Researcher: The target is an HPt domain-containing protein from the Acinetobacter calcoaceticus/baumannii complex.

Target sequence: MYKDFIINQIESSIKNMEDALSLDSKFNQQRQLNETMHYAKGLVTGLGLANVIDLNEYKMYIEDISDQHSALLEKIASNVLGKV

Starting binder: SEDEVVELVELLIELAASHIMWLIGLAEVFREHGDPDGQKEVIRMFRRVLRSLNKLKRLIRKKFDDEEDKERLVSEVRSLKKIVKKAIRKAKS

Predicted complex (target, then binder):
């Protein structure tokens, strides 16, 4: 129950990385992606160290963060450099 | 302008570099604590990053006519690729 709320906060923080794409400045998109990525990393790491999430959950979330980062980097690169 | 595009690409390279450094730290933690499943995951994440860097390099080559900007930006991406490939080898050892 309380853990469900914490899980929702983690998942929301990872999803907020994608919100960077809604900004109207490409410089602000990248700045916000960087900020939201570090926030998500810090949240997941802190909760893992506090034993609120276990090691398997921690590994799952760092994977999600990394995959989201790579996908968003590719999307921004395509937007900046044009579609091939 | 082309100068704005160059600056945006340099920011993307910095974003990738920051992420790569984070993954290197994770790999060392998993290696130090003898966590082979964690090592497999970080290797997969490095390989995903490597694919993204290859795509970024292709896009730079297609976008820029100016050989100086193109070579400089491609060289920076290549440097990150070398770091990632080295990290993968270390994680496997």
């Amino acid at each position: 129950m309380y853990k469900d709320f914490i899980i929702n906060q983690i998942e929301s923080s990872i999803k907020n990385m994608e919100d960077a794409l809604s900004l109207d400045s490409k410089f602000n998109q990248q700045r916000q992606l960087n900020e939201t990525m570090h926030y998500a990393k810090g949240l997941v790491t802190g909760l893992g160290l506090a034993n609120v999430i276990d090691l398997n959950e921690y590994k799952m979330y760092i994977e999600d963060i990394s995959d989201q980062h790579s996908a968003l980097l590719e999307k921004i690169a395509s937007n900046v450099l044009g579609k091939v | 302008s082309e100068d704005e595009v160059v600056e945006l690409v340099e920011l993307l390279i910095e974003l990738a570099a920051s992420h790569i450094m984070w993954l290197i730290g994770l790999a060392e933690v998993f290696r130090e604590h003898g966590d082979p499943d964690g090592q497999k995951e970080v290797i997969r994440m490095f390989r995903r990053v490597l694919r993204s860097l290859n795509k970024l390099k292709r896009l730079i080559r297609k976008k820029f006519d100016d050989e100086e900007d193109k070579e400089r930006l491609v060289s920076e991406v290549r440097s990150l690729k070398k770091i990632v490939k080295k990290a993968i080898r270390k994680a496997k050892s």

Modeller: All structures and binding effects here are model predictions, so experiments might show something different.

Researcher: What does D37S do in the binder's second helix?

Modeller: It brings a large predicted loss. Asp37 only grazes target Lys59, yet the mutant cannot be placed reliably. Lost charge attraction is conceivable, but so slight a contact explains little.

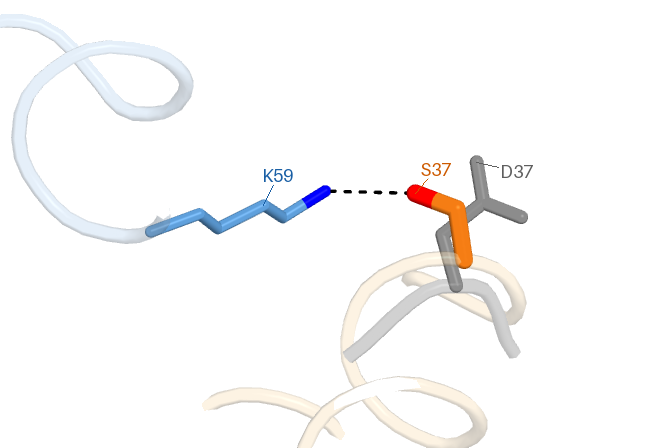
D37S beside target Lys59, with the old side chain gray, the new one orange and the target blue. Only one of the repeated predictions is pictured each time, with dashes for its possible hydrogen bonds; the discussion ignores those that don't recur across predictions.

Researcher: And G25D/F64I?

Modeller: Computed binding drops sharply, leaving no dependable pose. Gly25 in the first helix has no steady target contact, while the loop residue Phe64 rests against target Leu81. Either the added charge or the reshaped hydrophobic contact could be responsible.

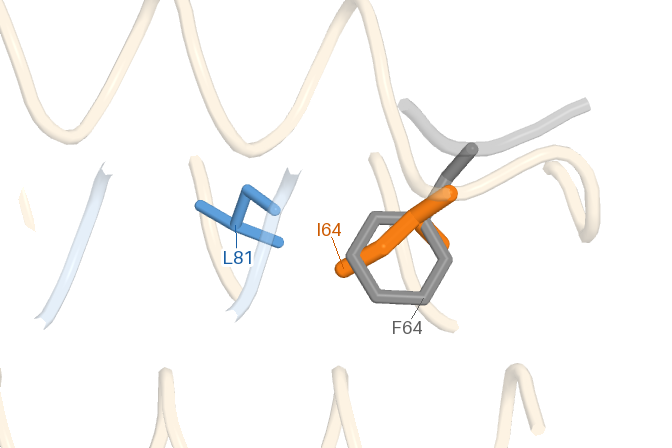
F64I overlaid on the earlier pose, near target Leu81.

Researcher: What about L15S/K55V, one change in each helix?

Modeller: The modelled interface improves, making this the incumbent, the design that subsequent changes build on. Leu15 lies against target Leu33, Asn34 and His69, whereas Ser15 hydrogen-bonds to His69. Val55 keeps the lysine's contact with target Glu74. A small hydroxyl may suit the partly polar patch around Ser15, though neither change is isolated.

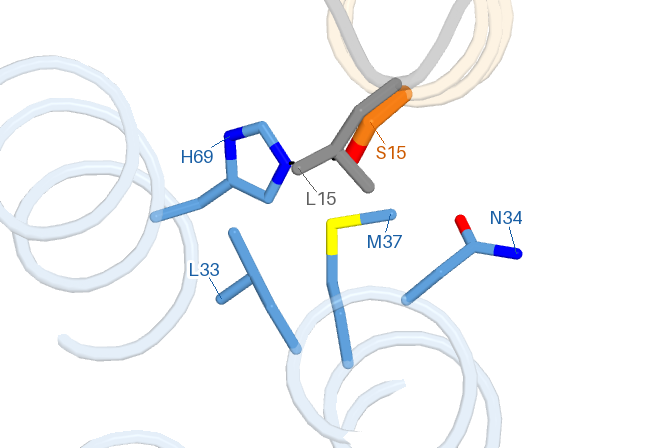
L15S among target Leu33, Asn34, Met37 and His69.

Researcher: How does E7P/S15R fare?

Modeller: The predicted loss is large, and the placement becomes uncertain. In the incumbent, Glu7 touches target Phe27 and Ser15 bonds to target His69. Proline could disturb the first helix, and arginine may be too bulky for the serine's site.

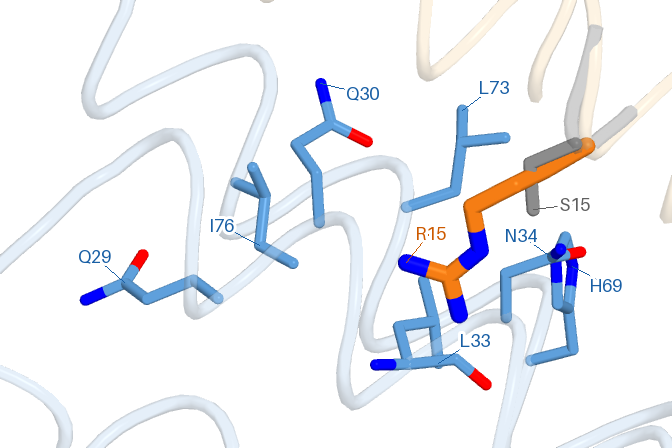
S15R overlaid on the earlier pose, near target Gln30, Asn34 and His69.

Researcher: What happens with K63H, at the end of the second helix?

Modeller: Computed binding holds level, so the incumbent stays. Lys63 touches target Leu81 and Val84. Histidine gives up Val84 but keeps Leu81 and hydrogen-bonds to its backbone, possibly an even trade. Binder Trp22 also picks up target Met37 and Ser66.

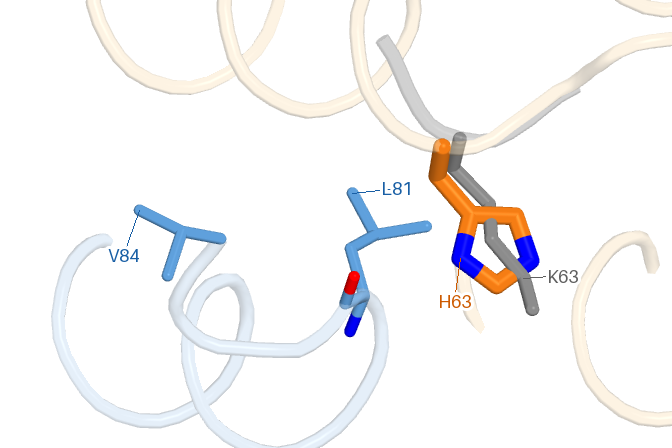
K63H beside target Leu81 and Val84.

Researcher: And D3A, near the binder's N-terminus?

Modeller: The prediction is essentially unchanged, and the change is not kept. Neither side chain steadily contacts the target, so this charge seems dispensable.

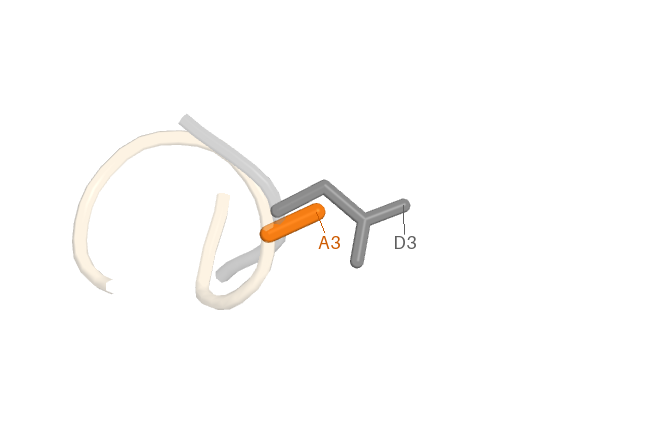
D3A, with no target residue close enough to draw.

Researcher: What does H19N do in the middle of the first helix?

Modeller: The modelled interface deteriorates badly. His19 sits against target Ser66 and His69, hydrogen-bonding to the serine. Asn19 bonds to target Lys41 and Ser66 and still touches His69, but packing against Ser66 fades, both here and at binder Met45. Binder Phe30 also loses target Ile62. Looser packing may matter, but other contacts form, so the size of the loss is not well explained.

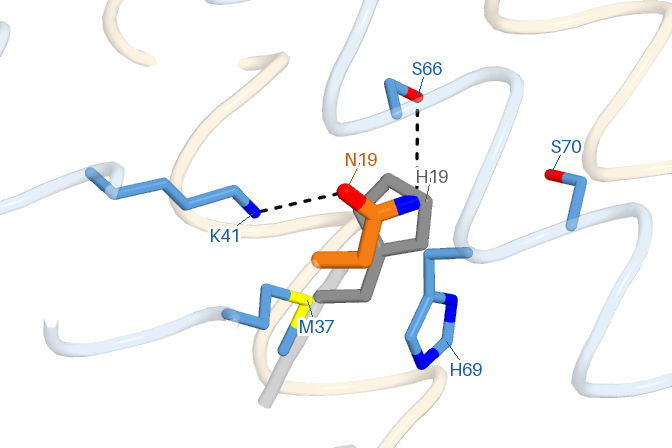
H19N among target Met37, Lys41, Ser66 and His69.

Researcher: How about H19Y/R48T?

Modeller: Computed binding falls steeply, with no trustworthy pose. Tyrosine may crowd the histidine's site at target Ser66 and His69. In the second helix, Arg48 lies along target Ser70 and forms a salt bridge with Glu74, which short, neutral threonine cannot reproduce. Either change could account for the fall.

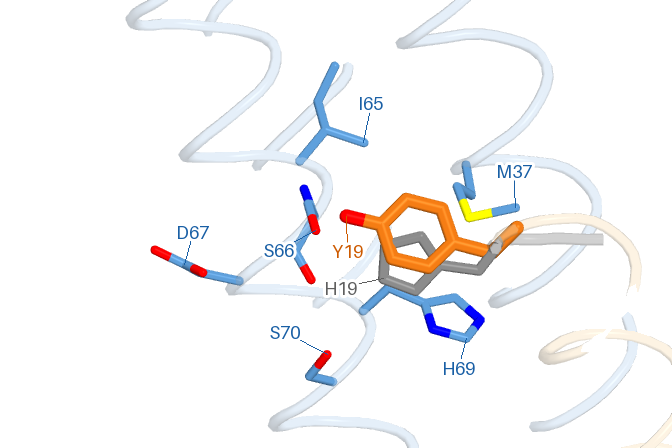
H19Y overlaid on the earlier pose, near target Met37, Ser66 and His69.

Researcher: What comes of E4R/L12V in the first helix?

Modeller: A large predicted loss, without a settled binding position. Glu4 just brushes target Phe27, while Leu12 nestles against target Gln30, Ile76 and Ala77. Shorter valine might underfill that patch, although the charge reversal cannot be excluded.

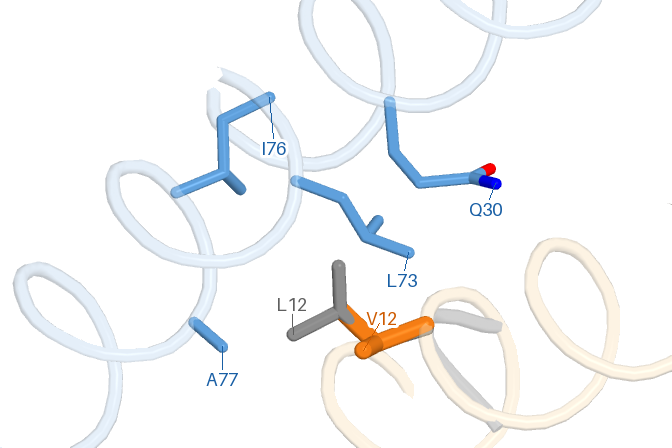
L12V among target Gln30, Leu73, Ile76 and Ala77.

Researcher: What does D37S do on the current incumbent?

Modeller: Computed binding barely moves, and Asp37 stays. Both residues skim target Lys59. Binder Trp22 gains target Ser66, while binder Leu26 loses target Tyr58. The earlier loss may therefore reflect the surrounding sequence or variability in the prediction.

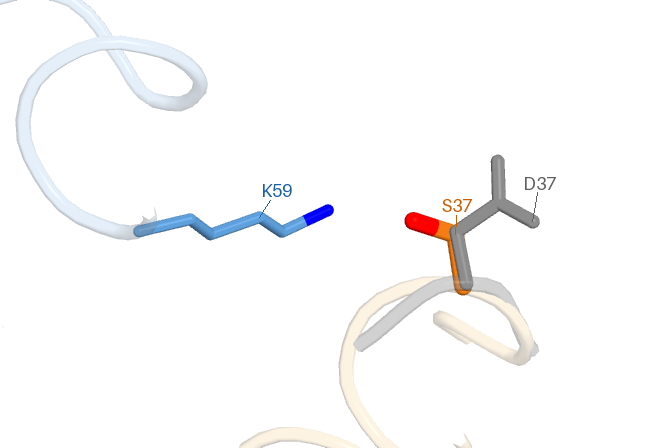
D37S near target Lys59.

Researcher: And L23M in the first helix?

Modeller: It is neutral in the model and is not carried forward. Leucine and methionine are similarly sized hydrophobic residues, and both only just reach target Ser66.

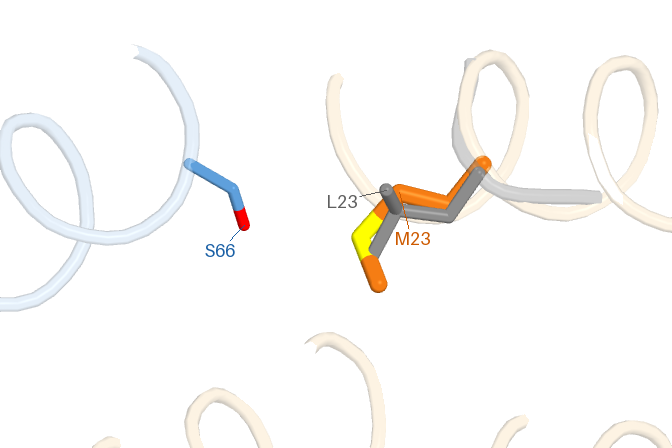
L23M beside target Ser66.

Researcher: How does L59I fare in the second helix?

Modeller: Computed binding goes far down. Both isomers contact target Ala77 and Leu81, but the backbone hydrogen bond between binder Leu8 and target Gln30 disappears. Isoleucine branches closer to the backbone and might shift the helices, though the local contacts do not explain the drop.

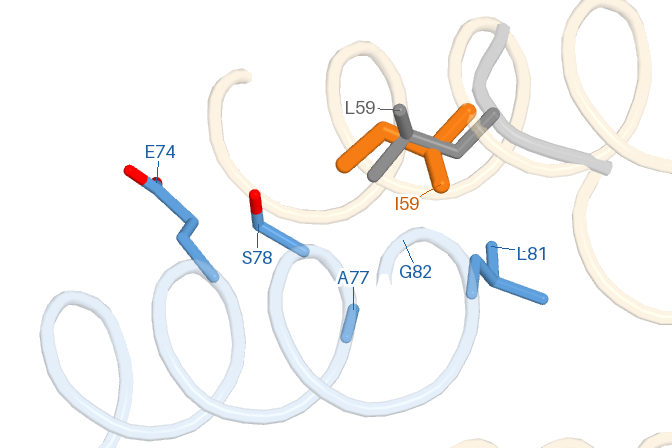
L59I beside target Ala77, Ser78 and Leu81.

Researcher: What about L11W/I60V?

Modeller: The modelled interface deteriorates. Leu11 leans on target Phe27, whereas Trp11 meets target Gln30, which loses its hydrogen bond to binder Leu8 and its packing with binder Leu12. Position 60 remains marginal to target Leu81. The bulky ring may displace its neighbours, but its effect is not isolated.

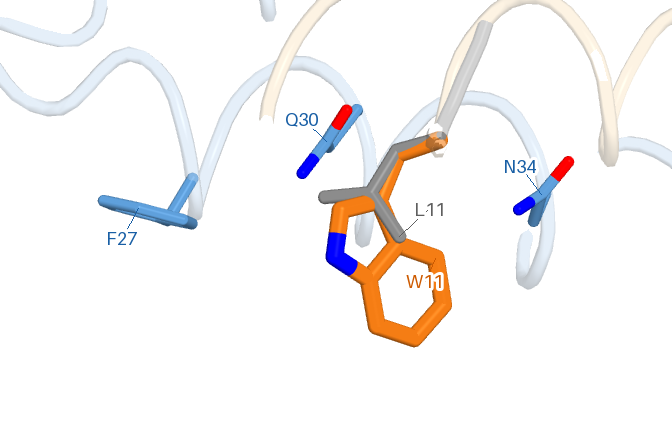
L11W near target Phe27, Gln30 and Asn34.

Researcher: And W22Q in the first helix?

Modeller: The predicted loss is severe, and no reliable pose emerges. Trp22 covers target Lys41, Ile62 and Ile65. Smaller, polar glutamine probably cannot replace a broad ring against the isoleucines and the lysine's hydrocarbon stem.

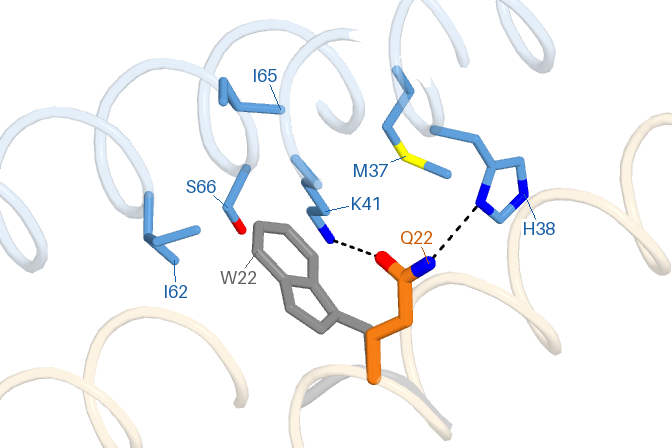
W22Q among target Lys41, Ile62 and Ile65.

Researcher: What does a repeat of K63H give?

Modeller: A predicted gain, and His63 joins the incumbent. It again trades target Val84 for a backbone hydrogen bond to Leu81, and binder Arg44 now forms a salt bridge with target Glu63. Since the identical mutant also comes out level, the benefit is uncertain.

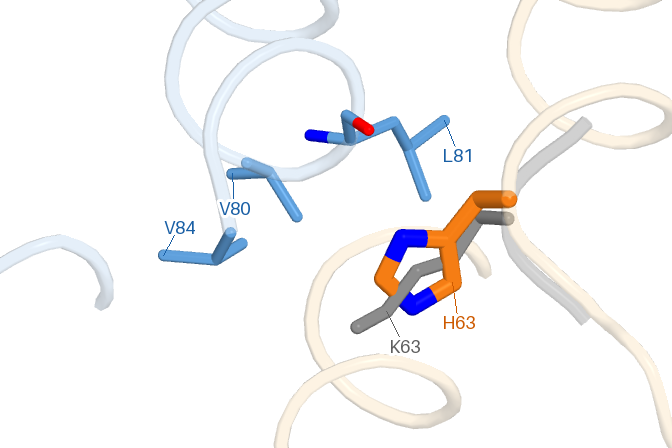
K63H near target Val80, Leu81 and Val84.

Researcher: How about R48Q/F64L?

Modeller: Computed binding plunges, and the binder has no clear placement. Glutamine cannot keep Arg48's salt bridge to target Glu74, and leucine replaces the ring resting on target Leu81. Both positions again figure in a large loss, but neither is changed alone.

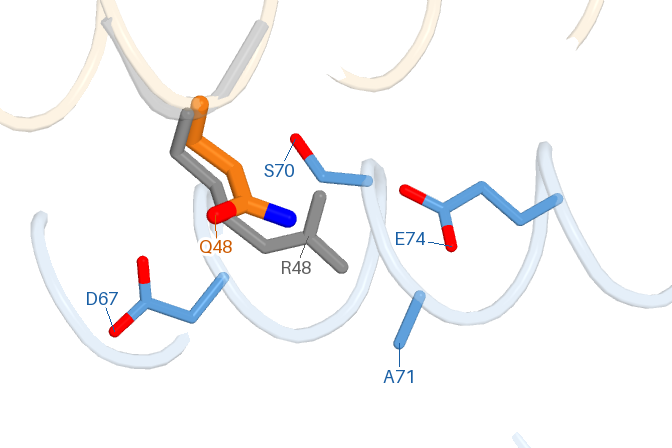
R48Q overlaid on the earlier pose, near target Asp67, Ser70 and Glu74.

Researcher: What happens with H19N/V49P?

Modeller: Computed binding goes up, and both changes enter the incumbent. Asn19 retains the hydrogen bonds that His19 makes here to target Lys41 and Ser66, keeps its packing and adds target Met37. Pro49, like valine, scarcely reaches target Ser70. Binder Leu11, Leu23 and Phe30 gain contacts, while backbone hydrogen bonds to target Gln30 vanish. Proline may adjust the second helix so that asparagine fits, but His63 is also new since the lone H19N mutant.

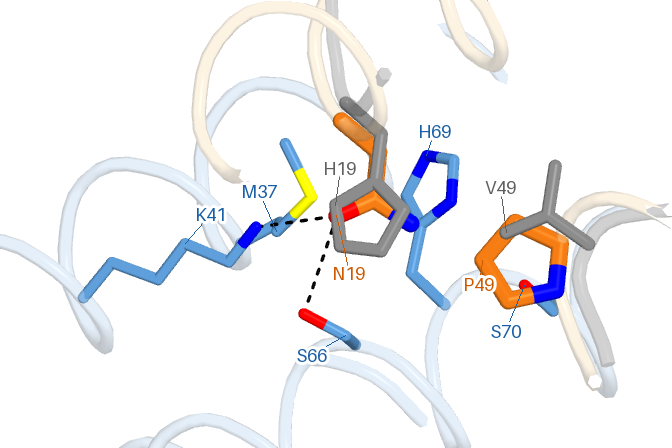
H19N/V49P near target Met37, Lys41, Ser66, His69 and Ser70.

Researcher: And W22E/L59Y?

Modeller: The modelled interface deteriorates greatly. Glu22 keeps target Lys41 but loses Ile62, and binder Asn19 loses target His69. Tyr59 retains target Ala77 and Leu81, reaches Gly82 and hydrogen-bonds to Ser78. Losing the tryptophan is a plausible cause, given W22Q, but position 59 is sensitive too.

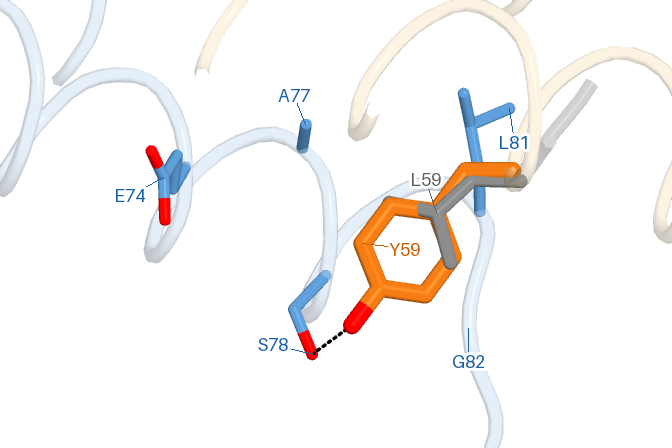
L59Y among target Ala77, Ser78, Leu81 and Gly82.

Researcher: Which design is best overall?

Modeller: The one carrying L15S/H19N/V49P/K55V/K63H, a large predicted gain over the start, with a confidently modelled interface.

Final binder: SEDEVVELVELLIESAASNIMWLIGLAEVFREHGDPDGQKEVIRMFRRPLRSLNVLKRLIRKHFDDEEDKERLVSEVRSLKKIVKKAIRKAKS

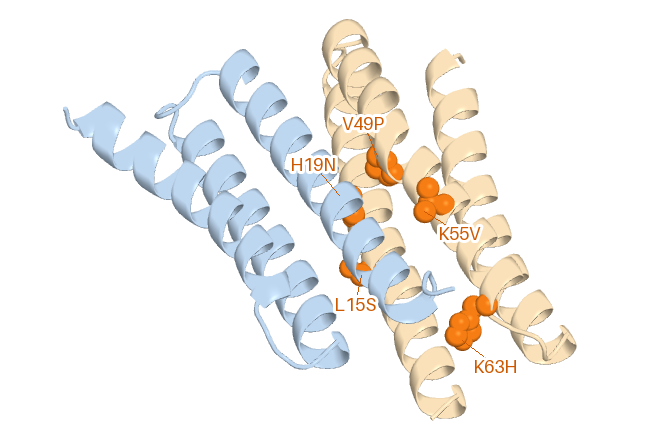
The final complex, with the target pale blue, the binder pale orange and the changed side chains as orange spheres.

Researcher: What does this target want from a binder?

Modeller: The predictions favor hydrophobic packing on either side of a polar centre. The clearest cases are binder Trp22, a broad aromatic against target Lys41 and Ile62, and binder Leu59 against target Ala77 and Leu81. Paired changes suggest, less firmly, keeping binder Leu11, Leu12 and Phe64, along with a positive Arg48 opposite target Glu74.

In the centre, they favor compact hydrogen-bonding residues: binder Ser15 facing target Asn34 and His69, and histidine or asparagine at binder position 19 facing target Lys41 and Ser66. Asparagine is favored only in the design that also has Pro49 and His63.

They disfavor polar replacements for Trp22, isoleucine at 59 and possibly bulkier residues at 11, 15 and 19. An extra hydrogen bond does not by itself ensure a predicted gain, particularly when packing is lost.